# Fitting a nanobody to RNA pseudouridylate synthase

The target, RNA pseudouridylate synthase from Bifidobacterium (possibly one domain of it): MWYRQTALIRLREQYDDRNIVPAHRLDRPTAGIVVFVRDPASRGAYQMLFQNKLAVKTYECLAPIRPVKRPRTGTIEQLARPRPFPLLRRSHIIKTRGVLRAQEIPGTVNAQTRIELDGLHVGMSEQFDEPIGRFTLTPLTGKTHQLRVHMNSIGMPIIGDDFYPNITPRAYDDFSQPLQLVARTLRFTDPFTGELRVFTSRVPLA

The starting nanobody: QVQLVESGGGLVQAEGSLRLSCLVSGDVFSEAVLGWYRQAPGKQREFVARIDSNGITEYADSVRGRFTISKDNSKKTLYLQMGSLQPEDTAVYYCRLIDFESYWGQGTQVTVSS

Modelled complex:
């Protein structure tokens, strides 16, 4: 919340433009790319681009490398057998008003995430004695908490996640464990020019 | 079915060296995360070293600079070269493979005498 408000205020001041608005949103703890729109006349076209899922996003996260947990609902499709990754996780995700966590329940698939293990992530051995992996996540849908829910459902919850697998109270001054999930790339065809636009975040993971 | 068989353990004097081997049966060796763990009497099993499919390695602080993990994909064998051994390195050493499943070897004893 604070980061997005601050970035919006800074952009409006930097460009002296009070018409700047975001074209899409990230989950509050997620770092990465946010597209802002300056021109009011183009605002709707860019916002519909994201609403209609015409933009392709990739994310990176840190999570423990474990045996793949068999989820209670939904499916896992190994895309390069016999290798466990990349895999495609499919499930039905709901978010109930007033309930902090999104939940997977039986139903028609409405959430799909491609999950790929890129390799070991070094530098966290002080905090973790299990292998920590760097994963590329490609959501094919945009359900609330989808990436966090899907990583948790295969037994590999994202490092720093305070909702999954369990809601964890945070100490008043505990800033030591941010969510290790970054919106890394954003790709779409510009709705006005037809040009392929590709953006890549430089935000590091821990 | 994946099986892991450690060998190369034994009794060695302090400051000595040993090389552990772990032969892996099955087709998953080259793509898996492979590692060595150890358990001293009365202690929990602890991480020693690991290597991924890209050759990226990670070591516990207690062994960094003294131990070297490596693998030979053609022989499906994981290695741990242990140098400058100390009595505190005395433990049963276990090979581990993480793929869709997790597999452990039966362990090989390393004893470092003073």
């Amino acid at each position: 919340m604070w980061y997005r408000q601050t970035a919006l205020i800074r952009l409006r001041e930097q460009y002296d433009d009070r018409n700047i608005v975001p074209a899409h949103r990230l989950d509050r703890p997620t770092a990465g790319i946010v597209v802002f729109v300056r021109d009011p006349a183009s605002r709707g076209a860019y916002q519909m681009l994201f609403q209609n899922k015409l933009a392709v996003k990739t994310y990176e996260c840190l999570a423990p490398i474990r045996p793949v947990k068999r989820p209670r609902t939904g499916t896992i499709e190994q895309l390069a057998r016999p290798r466990p990754f990349p895999l495609l996780r499919r499930s039905h995700i709901i978010k109930t008003r007033g309930v902090l966590r999104a939940q997977e329940i039986p139903g028609t698939v409405n959430a799909q995430t491609r999950i790929e293990l890129d390799g070991l992530h070094v530098g966290m051995s002080e905090q973790f004695d299990e292998p920590i992996g760097r994963f590329t996540l490609t959501p094919l849908t945009g359900k609330t908490h989808q990436l966090r829910v899907h990583m948790n459902s295969i037994g590999m919850p994202i490092i720093g996640d305070d909702f999954y697998p369990n809601i964890t109270p945070r100490a008043y001054d505990d800033f030591s464990q941010p969510l290790q999930l970054v919106a890394r790339t954003l790709r779409f065809t510009d709705p006005f020019t037809g040009e392929l636009r590709v953006f890549t975040s430089r935000v590091p993971l821990a | 079915q994946v099986q892991l068989v450690e060998s190369g353990g034994g009794l060695v004097q302090a400051e000595g060296s040993l090389r552990l081997s772990c032969l892996v049966s099955g087709d998953v060796f080259s793509e898996a995360v492979l590692g060595w763990y150890r358990q001293a009497p009365g202690k929990q099993r602890e991480f020693v070293a690991r290597i991924d499919s890209n050759g990226i390695t990670e070591y516990a602080d207690s062994v960094r600079g003294r131990f070297t993990i490596s693998k030979d994909n053609s022989k499906k064998t994981l290695y741990l070269q242990m140098g400058s051994l100390q009595p505190e390195d005395t433990a049963v050493y276990y090979c581990r493979l993480i793929d869709f499943e997790s597999y452990w070897g039966q362990g090989t004893q390393v004893t470092v005498s003073s």

The site consists largely of loops. The nanobody's CDR3 lies against target Arg66 to Val68 and Pro84, CDR2 follows target Asp118 to Ser125, and CDR1 reaches target Ile65 and Arg83. Numbering is sequential along each chain, not by an antibody scheme.

None of these binders has been made or tested, so all structures and outcomes are predictions. Each round edits the running best, initially the starting nanobody.

## The CDR3 and CDR2 contacts

Q: Binder Phe100 touches target Val68, Gln78 and Pro84, and its backbone hydrogen-bonds to that of Val68. What comes of changing phenylalanine 100 to arginine?

A: The calculation strongly disfavors it, and the nanobody can no longer be placed reliably. A flexible, charged side chain is probably a poor substitute for a ring against valine and proline.

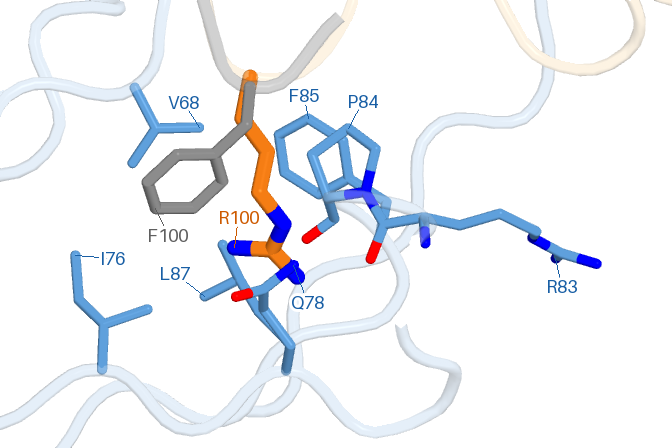
Phenylalanine 100 to arginine, with the old side chain gray, the new one orange, and target residues including Val68, Gln78 and Pro84 blue. In every panel, a dashed line is a polar contact in that particular model; the text goes by what most predictions agree on, which may be fewer bonds.

Q: Binder Ile56 only grazes target Leu120 and Val122. How does isoleucine 56 to alanine fare?

A: It is neither favored nor disfavored, and is not kept. Alanine brushes the same residues, suggesting that isoleucine's bulk contributes little.

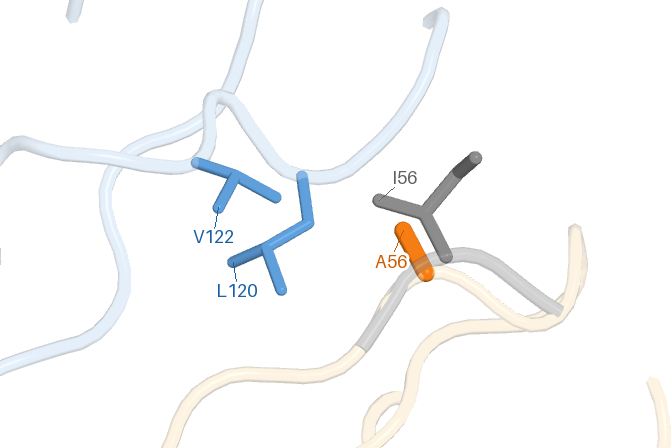
Isoleucine 56 to alanine beside target Leu120 and Val122.

Q: Binder Val33 rests on target Ile65, and binder Asp99 on target Pro84. What happens with valine 33 to phenylalanine plus aspartate 99 to tryptophan?

A: The calculation is about indifferent, so the running best stands. Phe33 adds target Gly119, Leu120 and Pro131, while Trp99 adds target Pro82 and Arg83. The contacts do not explain why this wider footprint brings no gain.

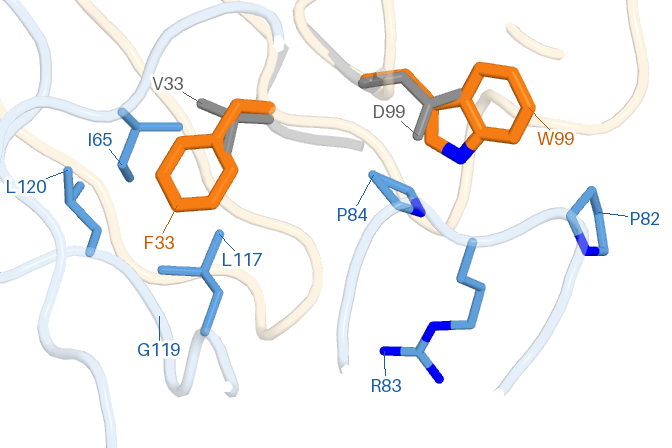
Valine 33 to phenylalanine and aspartate 99 to tryptophan, with target Ile65, Pro82 to Pro84 and Leu120.

Q: Binder Asp52 lies against target Leu120 and hydrogen-bonds to its backbone. What does aspartate 52 to serine do?

A: This edit is heavily disfavored, leaving no dependable model of the complex. Serine can form hydrogen bonds, but may be too short to replace the carboxylate here.

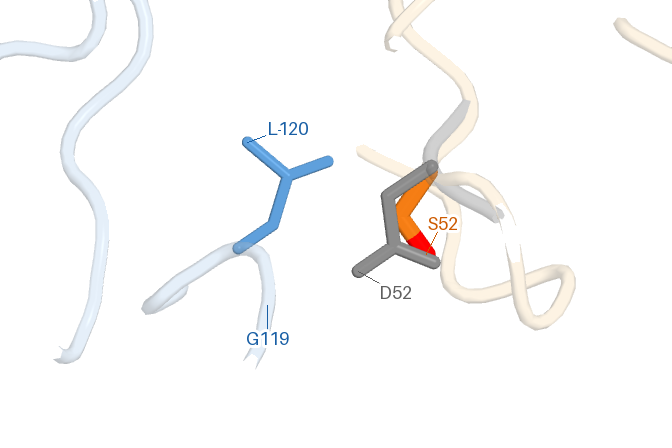
Aspartate 52 to serine near target Gly119 and Leu120.

Q: Binder Ile56 skims target Leu120 and Val122, while binder Glu58 meets target Val122 and Ser125. How about isoleucine 56 to asparagine with glutamate 58 to aspartate?

A: The pair is disfavored by a wide margin, and the binding arrangement becomes uncertain. Aspartate keeps the charge but loses reach, which may matter, although the asparagine could also be responsible.

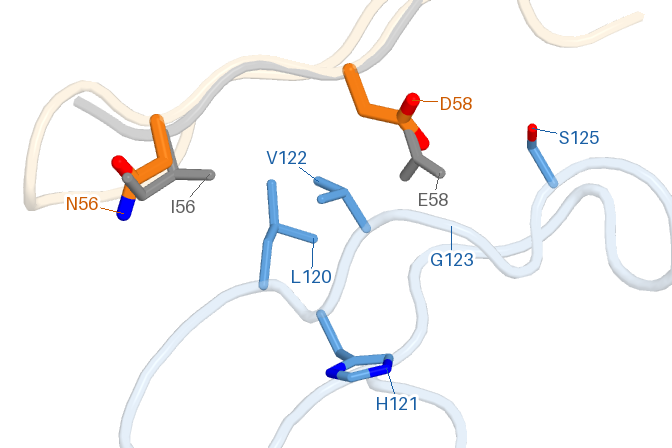
Isoleucine 56 to asparagine and glutamate 58 to aspartate, with target Leu120 to Gly123 and Ser125.

Q: Binder Glu101 makes only glancing contact with target Pro67. What follows from glutamate 101 to isoleucine?

A: It is strongly disfavored, and no convincing placement emerges. So slight a contact does not explain this; perhaps glutamate helps CDR3 hold its shape or suits an exposed position.

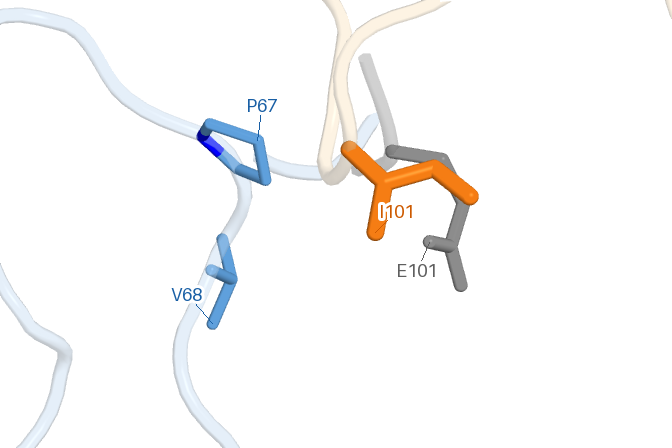
Glutamate 101 to isoleucine beside target Pro67 and Val68.

Q: Binder Ile51 scarcely reaches target Leu120, while binder Phe100 sits against target Val68, Gln78 and Pro84. How do isoleucine 51 to phenylalanine and phenylalanine 100 to tyrosine fare together?

A: The calculation sharply disfavors them and cannot settle on a complex. A larger residue at 51 might distort CDR2, or the tyrosine hydroxyl might lack a partner. This round cannot separate the two.

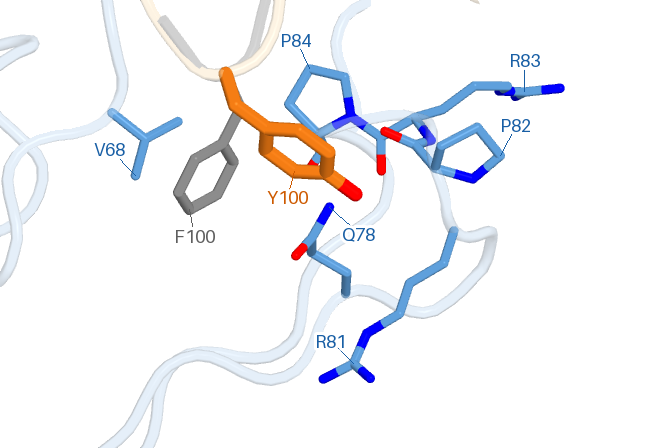
Phenylalanine 100 to tyrosine among target Val68, Gln78 and Arg81 to Pro84.

## CDR1 and target Arg83

Q: Binder Glu31 lies against target Arg83 and forms a salt bridge with it. What is the effect of glutamate 31 to proline?

A: The edit is strongly favored by the calculation and gives a new running best. Pro31 still touches Arg83 but has no salt bridge, so contacts alone do not explain the gain. Proline restricts the backbone and may hold CDR1 in a suitable shape.

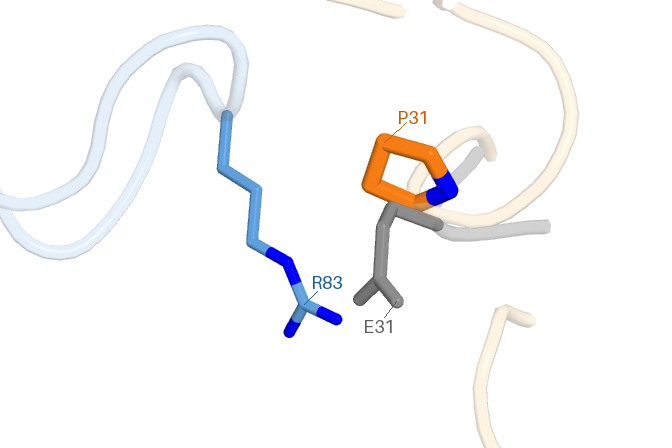
Glutamate 31 to proline beside target Arg83.

Q: Binder Pro31 now rests on target Arg83. What happens with proline 31 to isoleucine?

A: Isoleucine is heavily disfavored, and proline stays. Ile31 touches both target Pro82 and Arg83, which suggests that proline's advantage comes from backbone geometry more than from nonpolar contact.

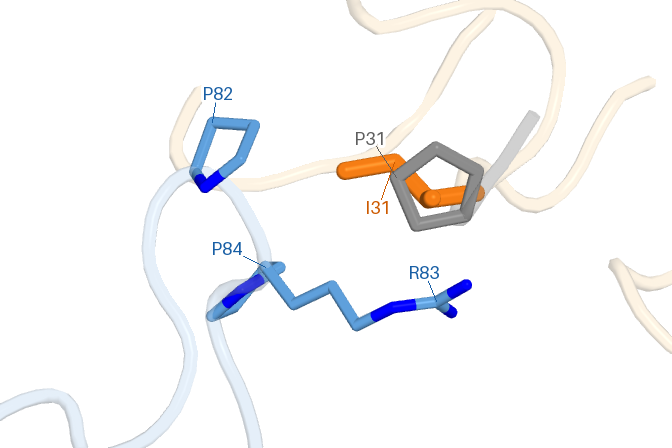
Proline 31 to isoleucine with target Pro82, Arg83 and Pro84.

## Across the binding face

Q: Binder Arg50 touches target Leu120 and Pro131, and binder Phe100 still meets target Val68, Gln78 and Pro84. What comes of arginine 50 to valine with phenylalanine 100 to tryptophan?

A: The calculation favors the pair, and both join Pro31 in the running best. Trp100 keeps phenylalanine's partners and backbone hydrogen bond, while Val50 retains only Leu120. Elsewhere, binder Val33 gains target Pro131, binder Phe47 meets target Glu126 and makes a backbone hydrogen bond to target Asp129, and binder Pro31 leaves target Arg83.

The larger ring may cover its patch better, or the smaller valine may let the framework approach. Neither edit can be credited alone.

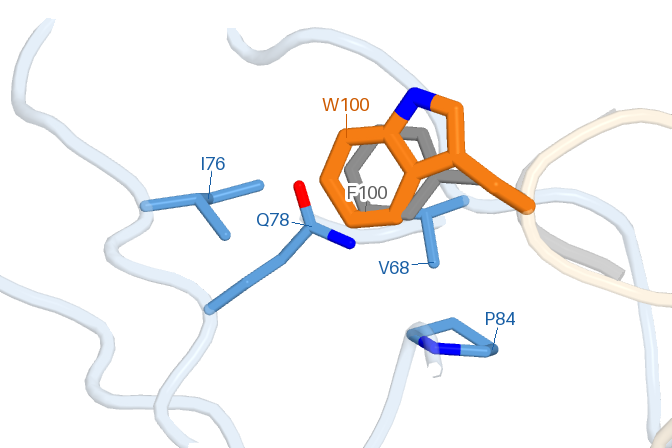
Phenylalanine 100 to tryptophan among target Val68, Ile76, Gln78 and Pro84.

Q: Binder Ala32 lightly brushes target Ile65 and Leu117. How does alanine 32 to tyrosine compare?

A: It comes out about level and is not carried forward. Tyr32 contacts target Arg83, Pro84, Phe85 and Leu117, and hydrogen-bonds to the Phe85 backbone. However, binder Asp99 loses target Pro84, and binder Trp100 trades its bond to target Val68 for one to the backbone of target Pro82. Gains and losses plausibly cancel.

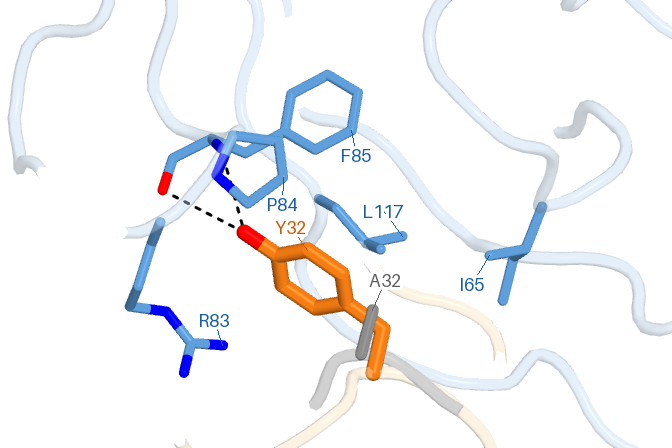
Alanine 32 to tyrosine with target Ile65, Arg83 to Phe85 and Leu117.

Q: Binder Ile56 grazes target Leu120 and Val122, as binder Glu101 does target Pro67. What results from isoleucine 56 to tyrosine plus glutamate 101 to methionine?

A: The combination is strongly disfavored, with no trustworthy placement on the target. Losing Glu101 is a reasonable suspect, given the earlier isoleucine result there, but tyrosine's bulk may contribute.

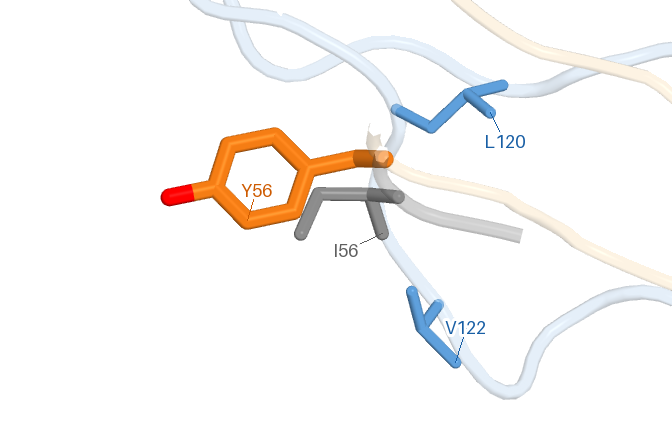
Isoleucine 56 to tyrosine near target Leu120 and Val122.

## CDR2 and target Gly123 to Ser125

Q: Binder Thr57 skims target Leu120 and Val122. Binder Glu58 now lies along target Val122, Gly123 and Ser125, hydrogen-bonding to the target backbone at Gly123, Met124 and Ser125 and to the Ser125 side chain. How do threonine 57 to methionine and glutamate 58 to serine fare?

A: The calculation disfavors them by a large margin. Met57 remains peripheral, and Ser58 merely brushes target Leu120. Binder Phe47 and Asp61 lose target Glu126, binder Ile98 exchanges target Ile65 for Pro67, and binder Val50 gains target Pro131. The vanished glutamate hydrogen bonds are the likeliest cause, though that edit is not isolated.

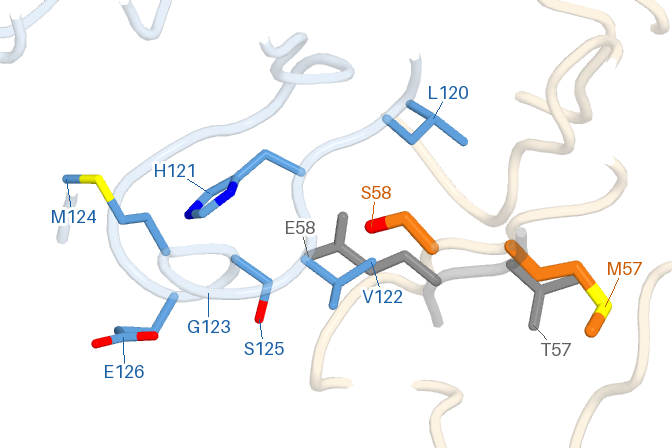
Threonine 57 to methionine and glutamate 58 to serine along target Leu120 to Glu126.

## Around target Ile65 and Pro84

Q: Binder Val33 touches target Ile65 and Pro131, and binder Asp99 touches target Pro84. What happens with valine 33 to isoleucine and aspartate 99 to asparagine?

A: Though conservative, the pair is strongly disfavored. Both positions keep their partners and binder Pro31 regains target Arg83, but binder Asn54 loses its bond to the backbone of target Asp118, and binder Ile98 leaves target Ile65. Added bulk or lost charge may shift the loops.

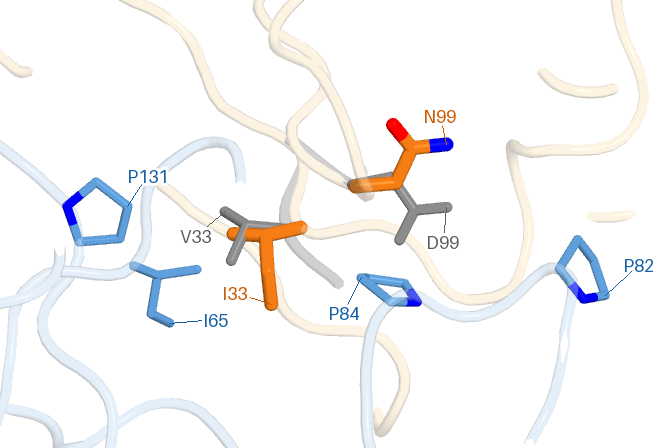
Valine 33 to isoleucine and aspartate 99 to asparagine, with target Ile65, Pro82, Pro84 and Pro131.

Q: With binder Asp99 against target Pro84, what does aspartate 99 to valine do alone?

A: Valine is disfavored, and the running best holds. Val99 keeps Pro84, while binder Pro31, Ala60 and Ile98 gain target Arg83, Glu126 and Pro67, respectively. These contacts do not explain the decline. Aspartate's charge may suit nearby target Arg83, although tryptophan is tolerated here alongside Phe33 in the starting design.

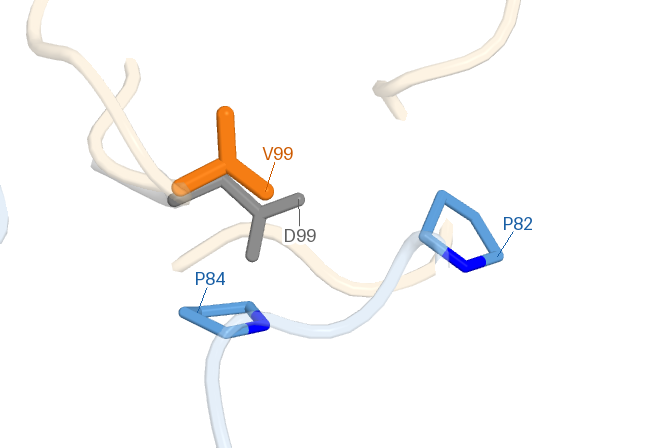
Aspartate 99 to valine beside target Pro82 and Pro84.

## The whole interface

The overall best carries glutamate 31 to proline, arginine 50 to valine and phenylalanine 100 to tryptophan. The calculation strongly favors it over the start and models its interface confidently.

Its sequence: QVQLVESGGGLVQAEGSLRLSCLVSGDVFSPAVLGWYRQAPGKQREFVAVIDSNGITEYADSVRGRFTISKDNSKKTLYLQMGSLQPEDTAVYYCRLIDWESYWGQGTQVTVSS

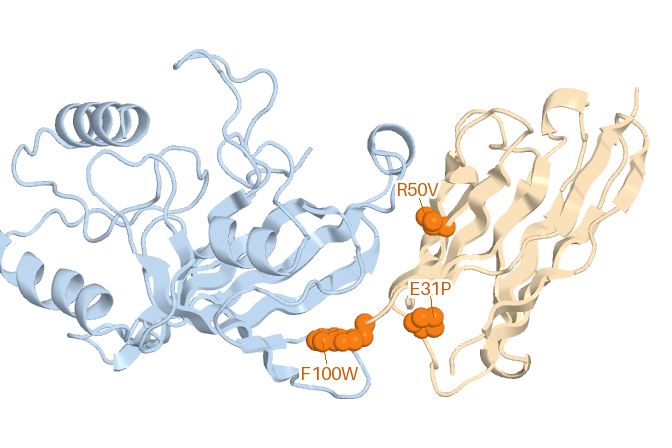
The whole complex, with the target pale blue, the binder pale orange and the side chains that differ from the start as orange spheres.

The predictions favor an aromatic ring at binder position 100, against target Val68, Gln78 and Pro84, with tryptophan doing best when paired with valine at 50. Binder Val33 and Ile98 supply nonpolar contact with target Ile65 and Pro131. In CDR2, Asp52, Asn54 and Glu58 provide polar groups that reach the target backbone between Asp118 and Ser125, and framework Phe47 and Asp61 meet target Glu126. Proline is preferred at binder position 31, probably for loop shape, and the acidic residues at 99 and 101 are best retained.

The predictions argue against arginine at binder position 100, serine at 52, isoleucine at 31 or 101 and valine at 99, and, from paired edits only, against shortening Glu58. Adding bulk simply to touch more of this target brings no predicted gain in binding.